User: The target is an HRDC domain-containing protein from Paenibacillus.

Target sequence: TGGSSGRRDRSRVRDLSPSAVNETVFEQLRLIRRELAGREHVPSYIIFNDATLREMSVVCPQTEAEMLRVKGVGEVKYRKYGKPFLEFFQNEM

Starting nanobody, numbered sequentially along the chain: QVQLVESGGGLVQAGGSLRLSCAASGSTFSKYAWGWYRQAPGKERELVAAITKRSFTVYADSVKGRFTISRDNAKNTVYLQMNSLKPEDTAVYYCNFLEIAAVGGRPVVESYWGKGTPVTVSS

All structures and outcomes here are computed predictions of the binding interface, not measurements.

The first variant combines F56I in CDR2 with P107N in CDR3. F56 rests against target I32, E35, R39 and P84, and P107 against target C60. What happens?

Reply: Predicted affinity is about the same, so the starting design remains the incumbent, the best so far. The pose shifts, I56 finds no steady contact, and N107 hydrogen-bonds to the backbone of target C60. A loss and a gain may be cancelling.

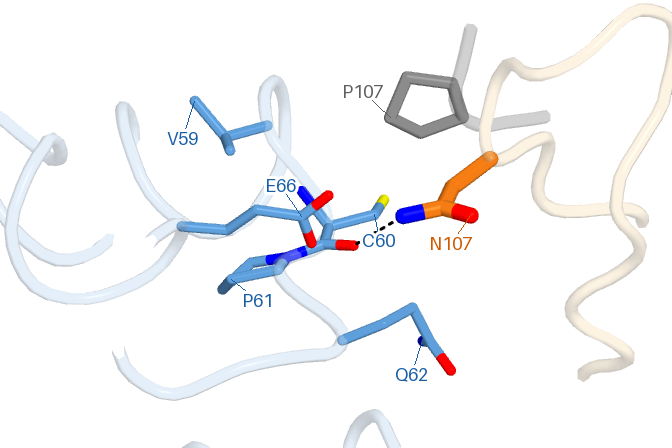
P107N near target C60 and Q62, with the old side chain gray, the new one orange and target residues blue. The close-ups each come from a single predicted structure, whose polar contacts are dashed; the discussion ignores those that don't recur across predictions.

User: What about G35T in CDR1 with V109Y in CDR3? G35 grazes target Q28, and V109 leans on target V21.

Reply: The pair is disfavored by the calculation, and no reliable pose emerges. Both replacements add bulk, so crowding is plausible, but neither can be singled out.

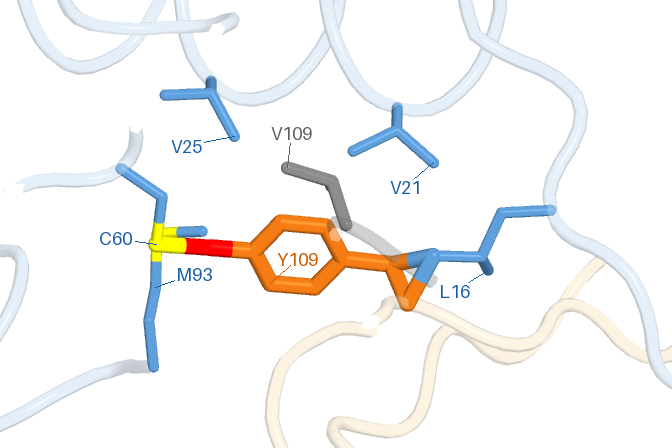
V109Y with target V21, V25 and C60.

User: In CDR3, S111 touches target D15 and V21, hydrogen-bonding to D15 through its backbone and by a second bond. How does S111D do?

Reply: It leaves predicted affinity essentially unchanged and is not kept. In a shifted pose, D111 loses target D15, perhaps through charge repulsion, but retains V21 and hydrogen-bonds to T24, which may compensate.

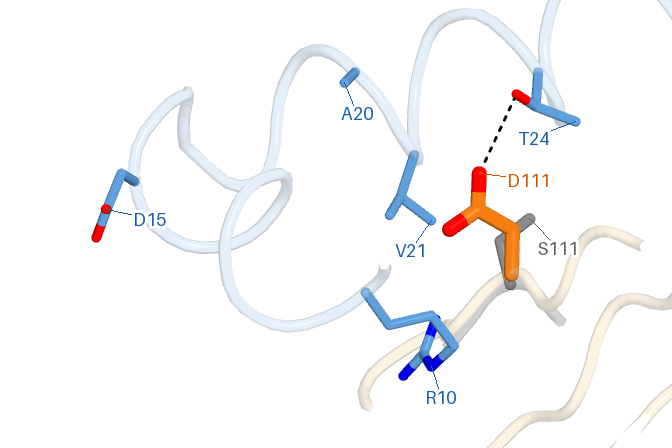
S111D with target D15, V21 and T24.

User: And Y59D? This CDR2 tyrosine only brushes target L31.

Reply: The predicted effect is neutral, so the incumbent stays. D59 brushes target L31 just as lightly, suggesting that the ring contributes little.

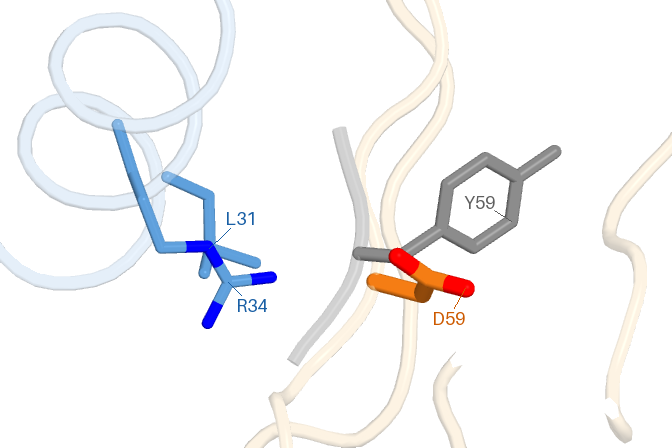
Y59D with target L31 and R34.

User: T52 in CDR2 has no steady contact with the target. What does T52L do?

Reply: It performs about equally in silico and is set aside. L52 reaches the hydrophobic I32 and F88 of the target, but binder Y37 loses its hydrogen bond to target Q28, possibly offsetting the added packing.

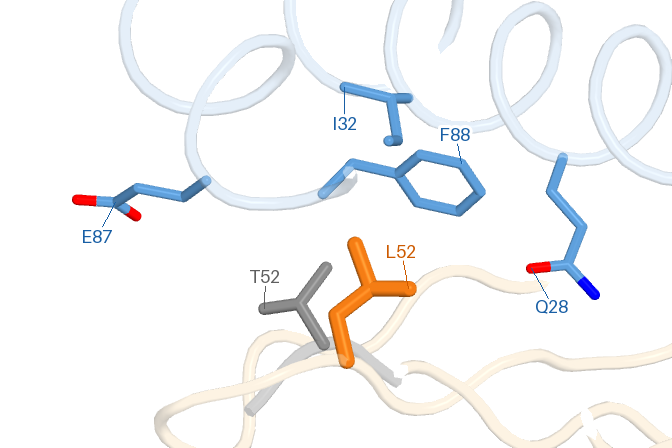
T52L with target Q28, I32 and F88.

User: Take V108R and V109M together in CDR3. V108 makes no lasting contact, while V109 sits against target V21.

Reply: This variant is expected to enhance affinity and becomes the incumbent. M109 nestles among target V25, C60, F88 and F89, whereas R108 only skims C60. A long, flexible, nonpolar side chain suits that hydrophobic patch, making methionine the likelier contributor, though the pairing leaves this unproven.

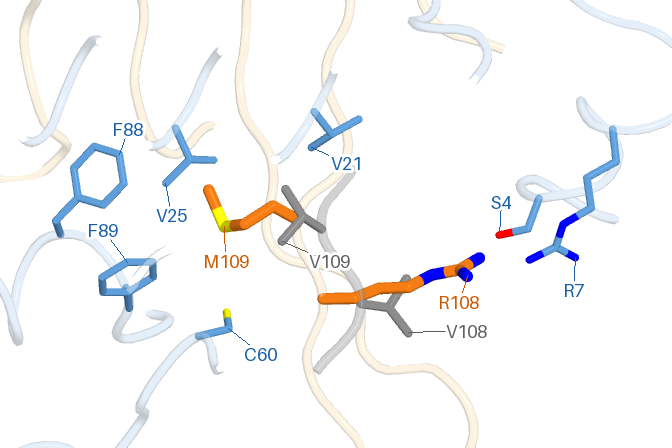
V108R and V109M with target V25, C60, F88 and F89.

User: What of F56W with S111R? F56 now lies against target I32, E35, L36 and R39, and S111 still contacts target D15 and V21.

Reply: Predicted affinity is much lower, with no trustworthy pose, so both are dropped. Either larger side chain might be hard to accommodate.

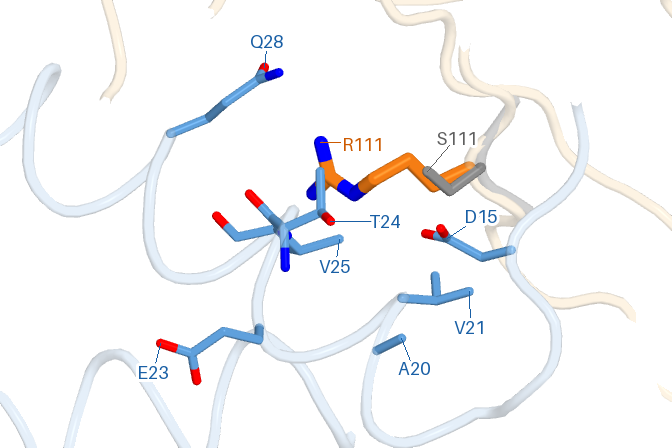
S111R overlaid on the earlier design's pose, with target D15, V21 and T24.

User: Next is L98S with R108W, both in CDR3. L98 presses on target T24 and V25, and R108 skims target C60.

Reply: The calculation strongly disfavors this variant and cannot place it with confidence. Serine would give up leucine's nonpolar packing, a plausible cost, though the tryptophan could also be responsible.

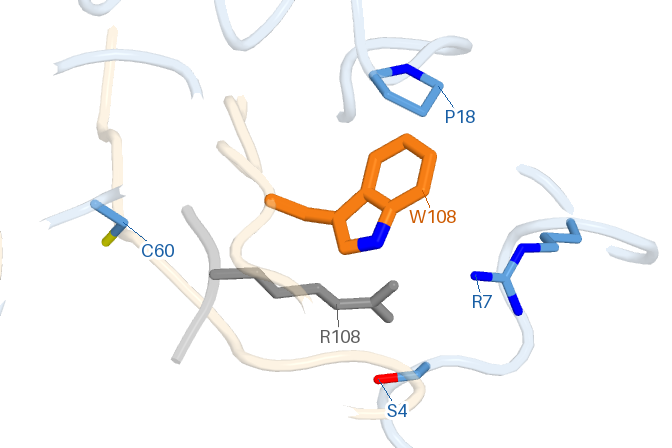
R108W overlaid on the earlier design's pose, with target R7, P18 and C60.

User: How about Y32F in CDR1 with L98N? Y32 touches target N91, and L98 covers target T24 and V25.

Reply: This pair underperforms badly in silico and yields no dependable pose. Two variants with a polar residue at binder position 98 now fare alike, hinting that it needs hydrophobic character, although each carries a second replacement.

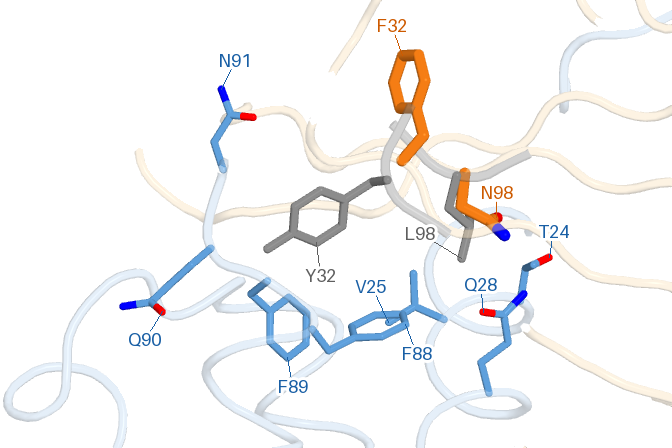
Y32F and L98N overlaid on the earlier design's pose, with target T24, V25 and N91.

User: Y112 in CDR3 lies along target V13 and R14. What does Y112I do?

Reply: It is expected to reduce affinity, so tyrosine stays. I112 holds no steady contact. The shorter, branched side chain probably cannot cover this target loop as the broad ring does.

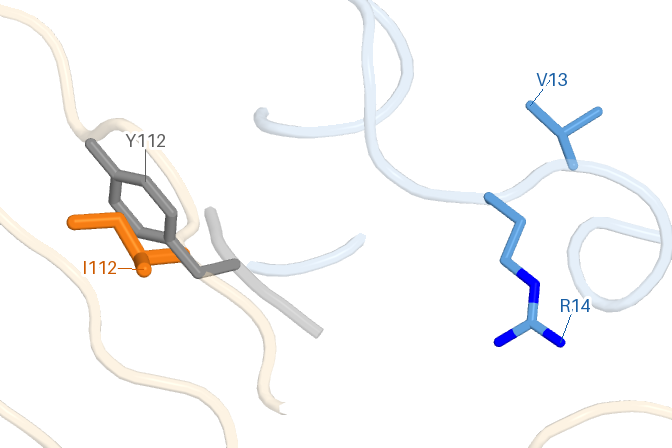
Y112I with target V13 and R14.

User: Consider R54P in CDR2 with S111R. R54 forms salt bridges with target E87 and E92, and S111 contacts target D15 and V21.

Reply: The predicted effect is strongly negative, and the pose is uncertain. Proline removes the charge pairing and constrains the backbone, but its share cannot be separated from that of R111.

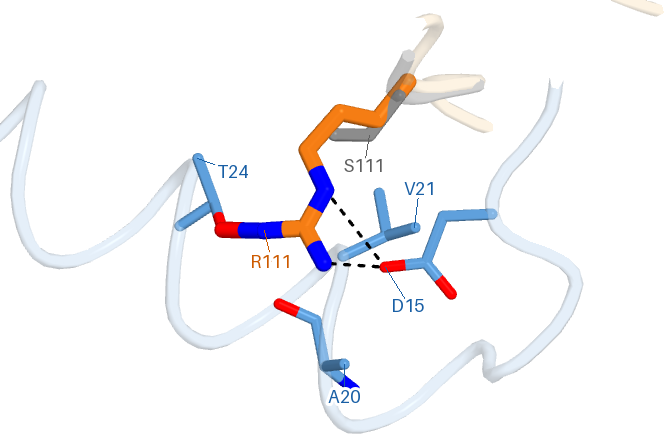
S111R with target D15, V21 and T24.

User: V58 in CDR2 meets target L31, I32 and E35. How does V58A fare?

Reply: Predicted affinity is much higher, making this the new incumbent. A58 still touches target L31 and E35. Elsewhere, binder Y37 gains a hydrogen bond to target E27, F56 reaches target P84, and I100 reaches target C60. The smaller side chain may let the nanobody settle better against this helix, helping contacts well beyond the replacement.

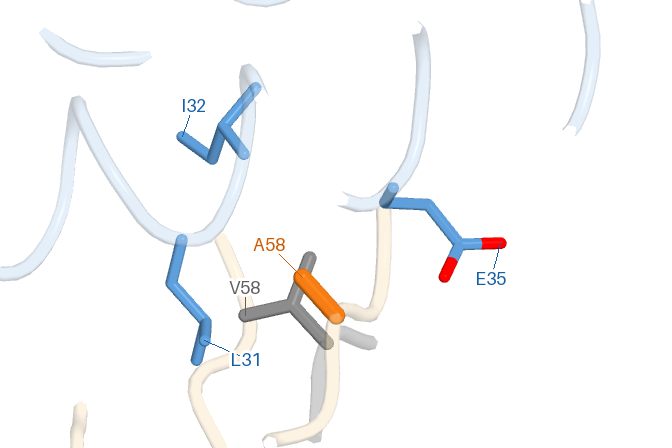
V58A with target L31, I32 and E35.

User: What about E110Q with S111R in CDR3? E110 has a salt bridge to target R14, while S111 touches target V21 and shares a backbone hydrogen bond with target D15.

Reply: The pair is expected to reduce affinity sharply, and no credible pose results. Glutamine cannot keep the salt bridge. Still, every variant containing R111 fares very poorly, so arginine there is suspect, though it is never tested alone.

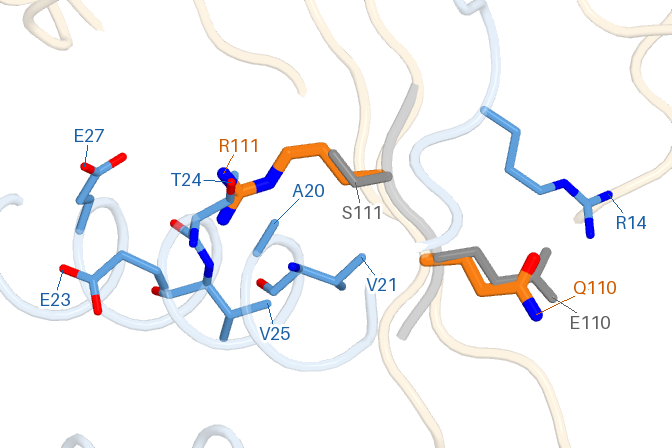
E110Q and S111R overlaid on the earlier design's pose, with target R14, V21 and T24.

User: And Y59P with S111P? Y59 lightly touches target L31 and E35, and S111 has its backbone bond to target D15 and its contact with V21.

Reply: This variant underperforms in silico and is left behind. P59 keeps the light contacts and P111 keeps target V21, but the D15 bond disappears, consistent with proline lacking a backbone NH. Binder E110 and Y112 also lose target R14. That suggests a disturbed CDR3, though P59 may contribute.

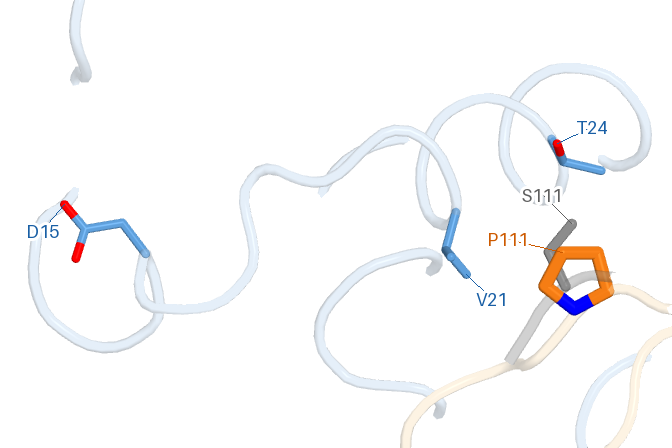
S111P with target D15, V21 and T24.

User: L98 now contacts target T24, V25 and F88. What happens with L98Y alone?

Reply: It is heavily disfavored by the calculation. Y98 keeps those contacts, adds target Q28 and hydrogen-bonds to the backbone of target T24. However, binder Y37 loses its bond to target E27, S111 loses its bond to target D15, and I100 leaves target C60. The ring probably wedges the surfaces apart, so extra local contacts come at the expense of the overall fit.

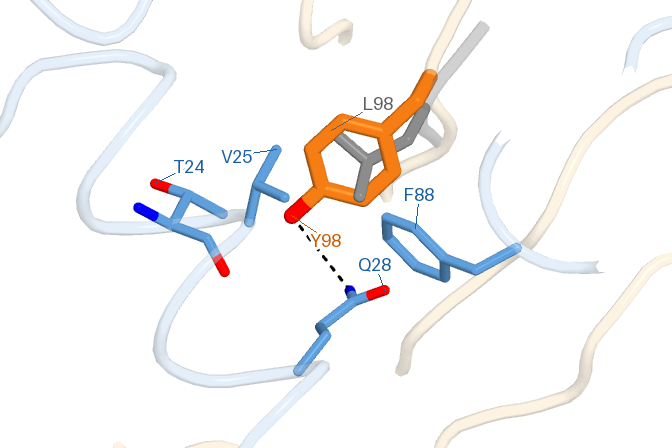
L98Y with target T24, V25, Q28 and F88.

User: Take K53Y in CDR2 with P107N. K53 hydrogen-bonds to the backbone of target Q90, and P107 now rests on target Q62.

Reply: The predicted effect is positive, and both replacements enter the incumbent. Y53 lies against target N91 and E92 and hydrogen-bonds to E92, while N107 bonds to the backbone of target C60. Both can donate hydrogen bonds, which seems to suit these polar loop sites. The earlier P107N variant also carried another replacement, so the credit cannot be divided.

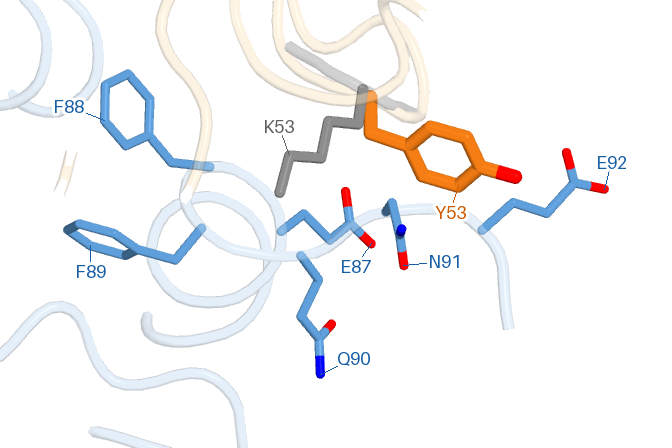
K53Y with target Q90, N91 and E92.

User: K31 in CDR1 touches target N91. What does K31I do?

Reply: It outperforms the incumbent in silico and takes its place. I31 hardly meets target N91, so its own contacts do not explain the gain. Neighboring binder Y32 acquires a hydrogen bond to target Q62, hinting at a small repositioning of CDR1.

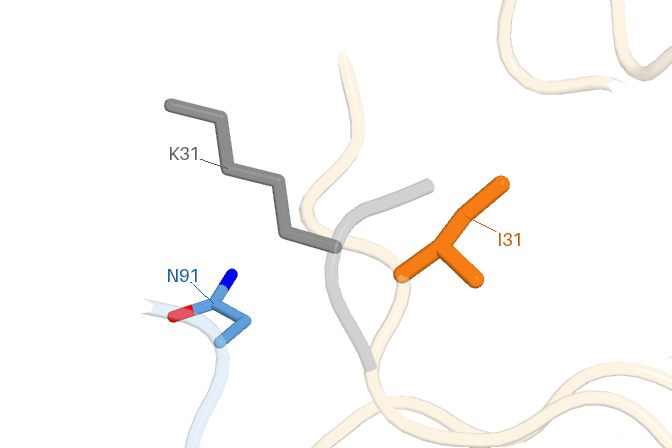
K31I with target N91.

User: Which design comes out best overall?

Reply: The one carrying K31I, K53Y, V58A, P107N, V108R and V109M. Its predicted affinity is much higher than that of the starting design, and its interface is modelled with confidence.

Final sequence: QVQLVESGGGLVQAGGSLRLSCAASGSTFSIYAWGWYRQAPGKERELVAAITYRSFTAYADSVKGRFTISRDNAKNTVYLQMNSLKPEDTAVYYCNFLEIAAVGGRNRMESYWGKGTPVTVSS

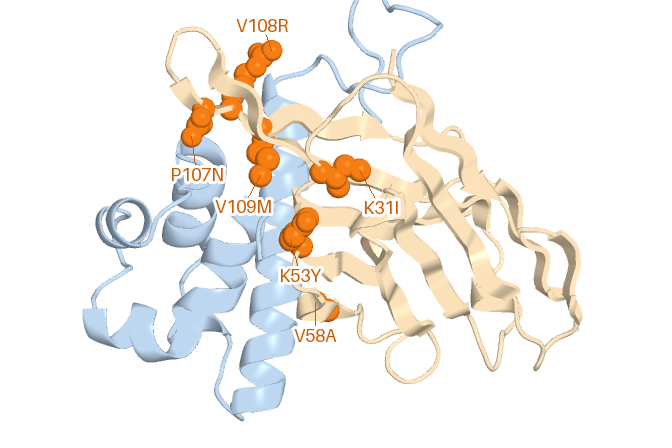
The final complex, with the target pale blue, the binder pale orange and side chains that differ from the start shown as orange spheres.

User: What does this target want from a binder?

Reply: The predictions favor well-fitted nonpolar side chains over target V25, C60, F88 and F89, supplied by binder L98, M109 and I100. Leucine suits position 98 better than any alternative tried, and flexible methionine appears to suit 109.

Along the target helix bearing L31, I32 and E35, they favor a small residue at binder position 58, with alanine well ahead of valine. Binder L47 and F56 pack nearby, and Y37 hydrogen-bonds to target E27 and Q28.

Around these patches, the favored design uses complementary charges: binder D61, K64 and E110 pair with target R34, E35 and R14, respectively. Binder Y32 and N107 hydrogen-bond to target Q62, Y53 covers target N91 and E92, and R54 lies against target E87. Isoleucine is preferred to lysine at binder position 31, apparently indirectly. Target V13 to D15 is held by the ring of binder Y112 and backbone bonds from S111 and W113.

The calculations argue against tyrosine at binder position 98 and isoleucine at 112. Less certainly, since these come only in pairs, they discourage small polar residues at 98 and arginine or proline at 111. They favor a close fit across the whole interface over added bulk at any one spot.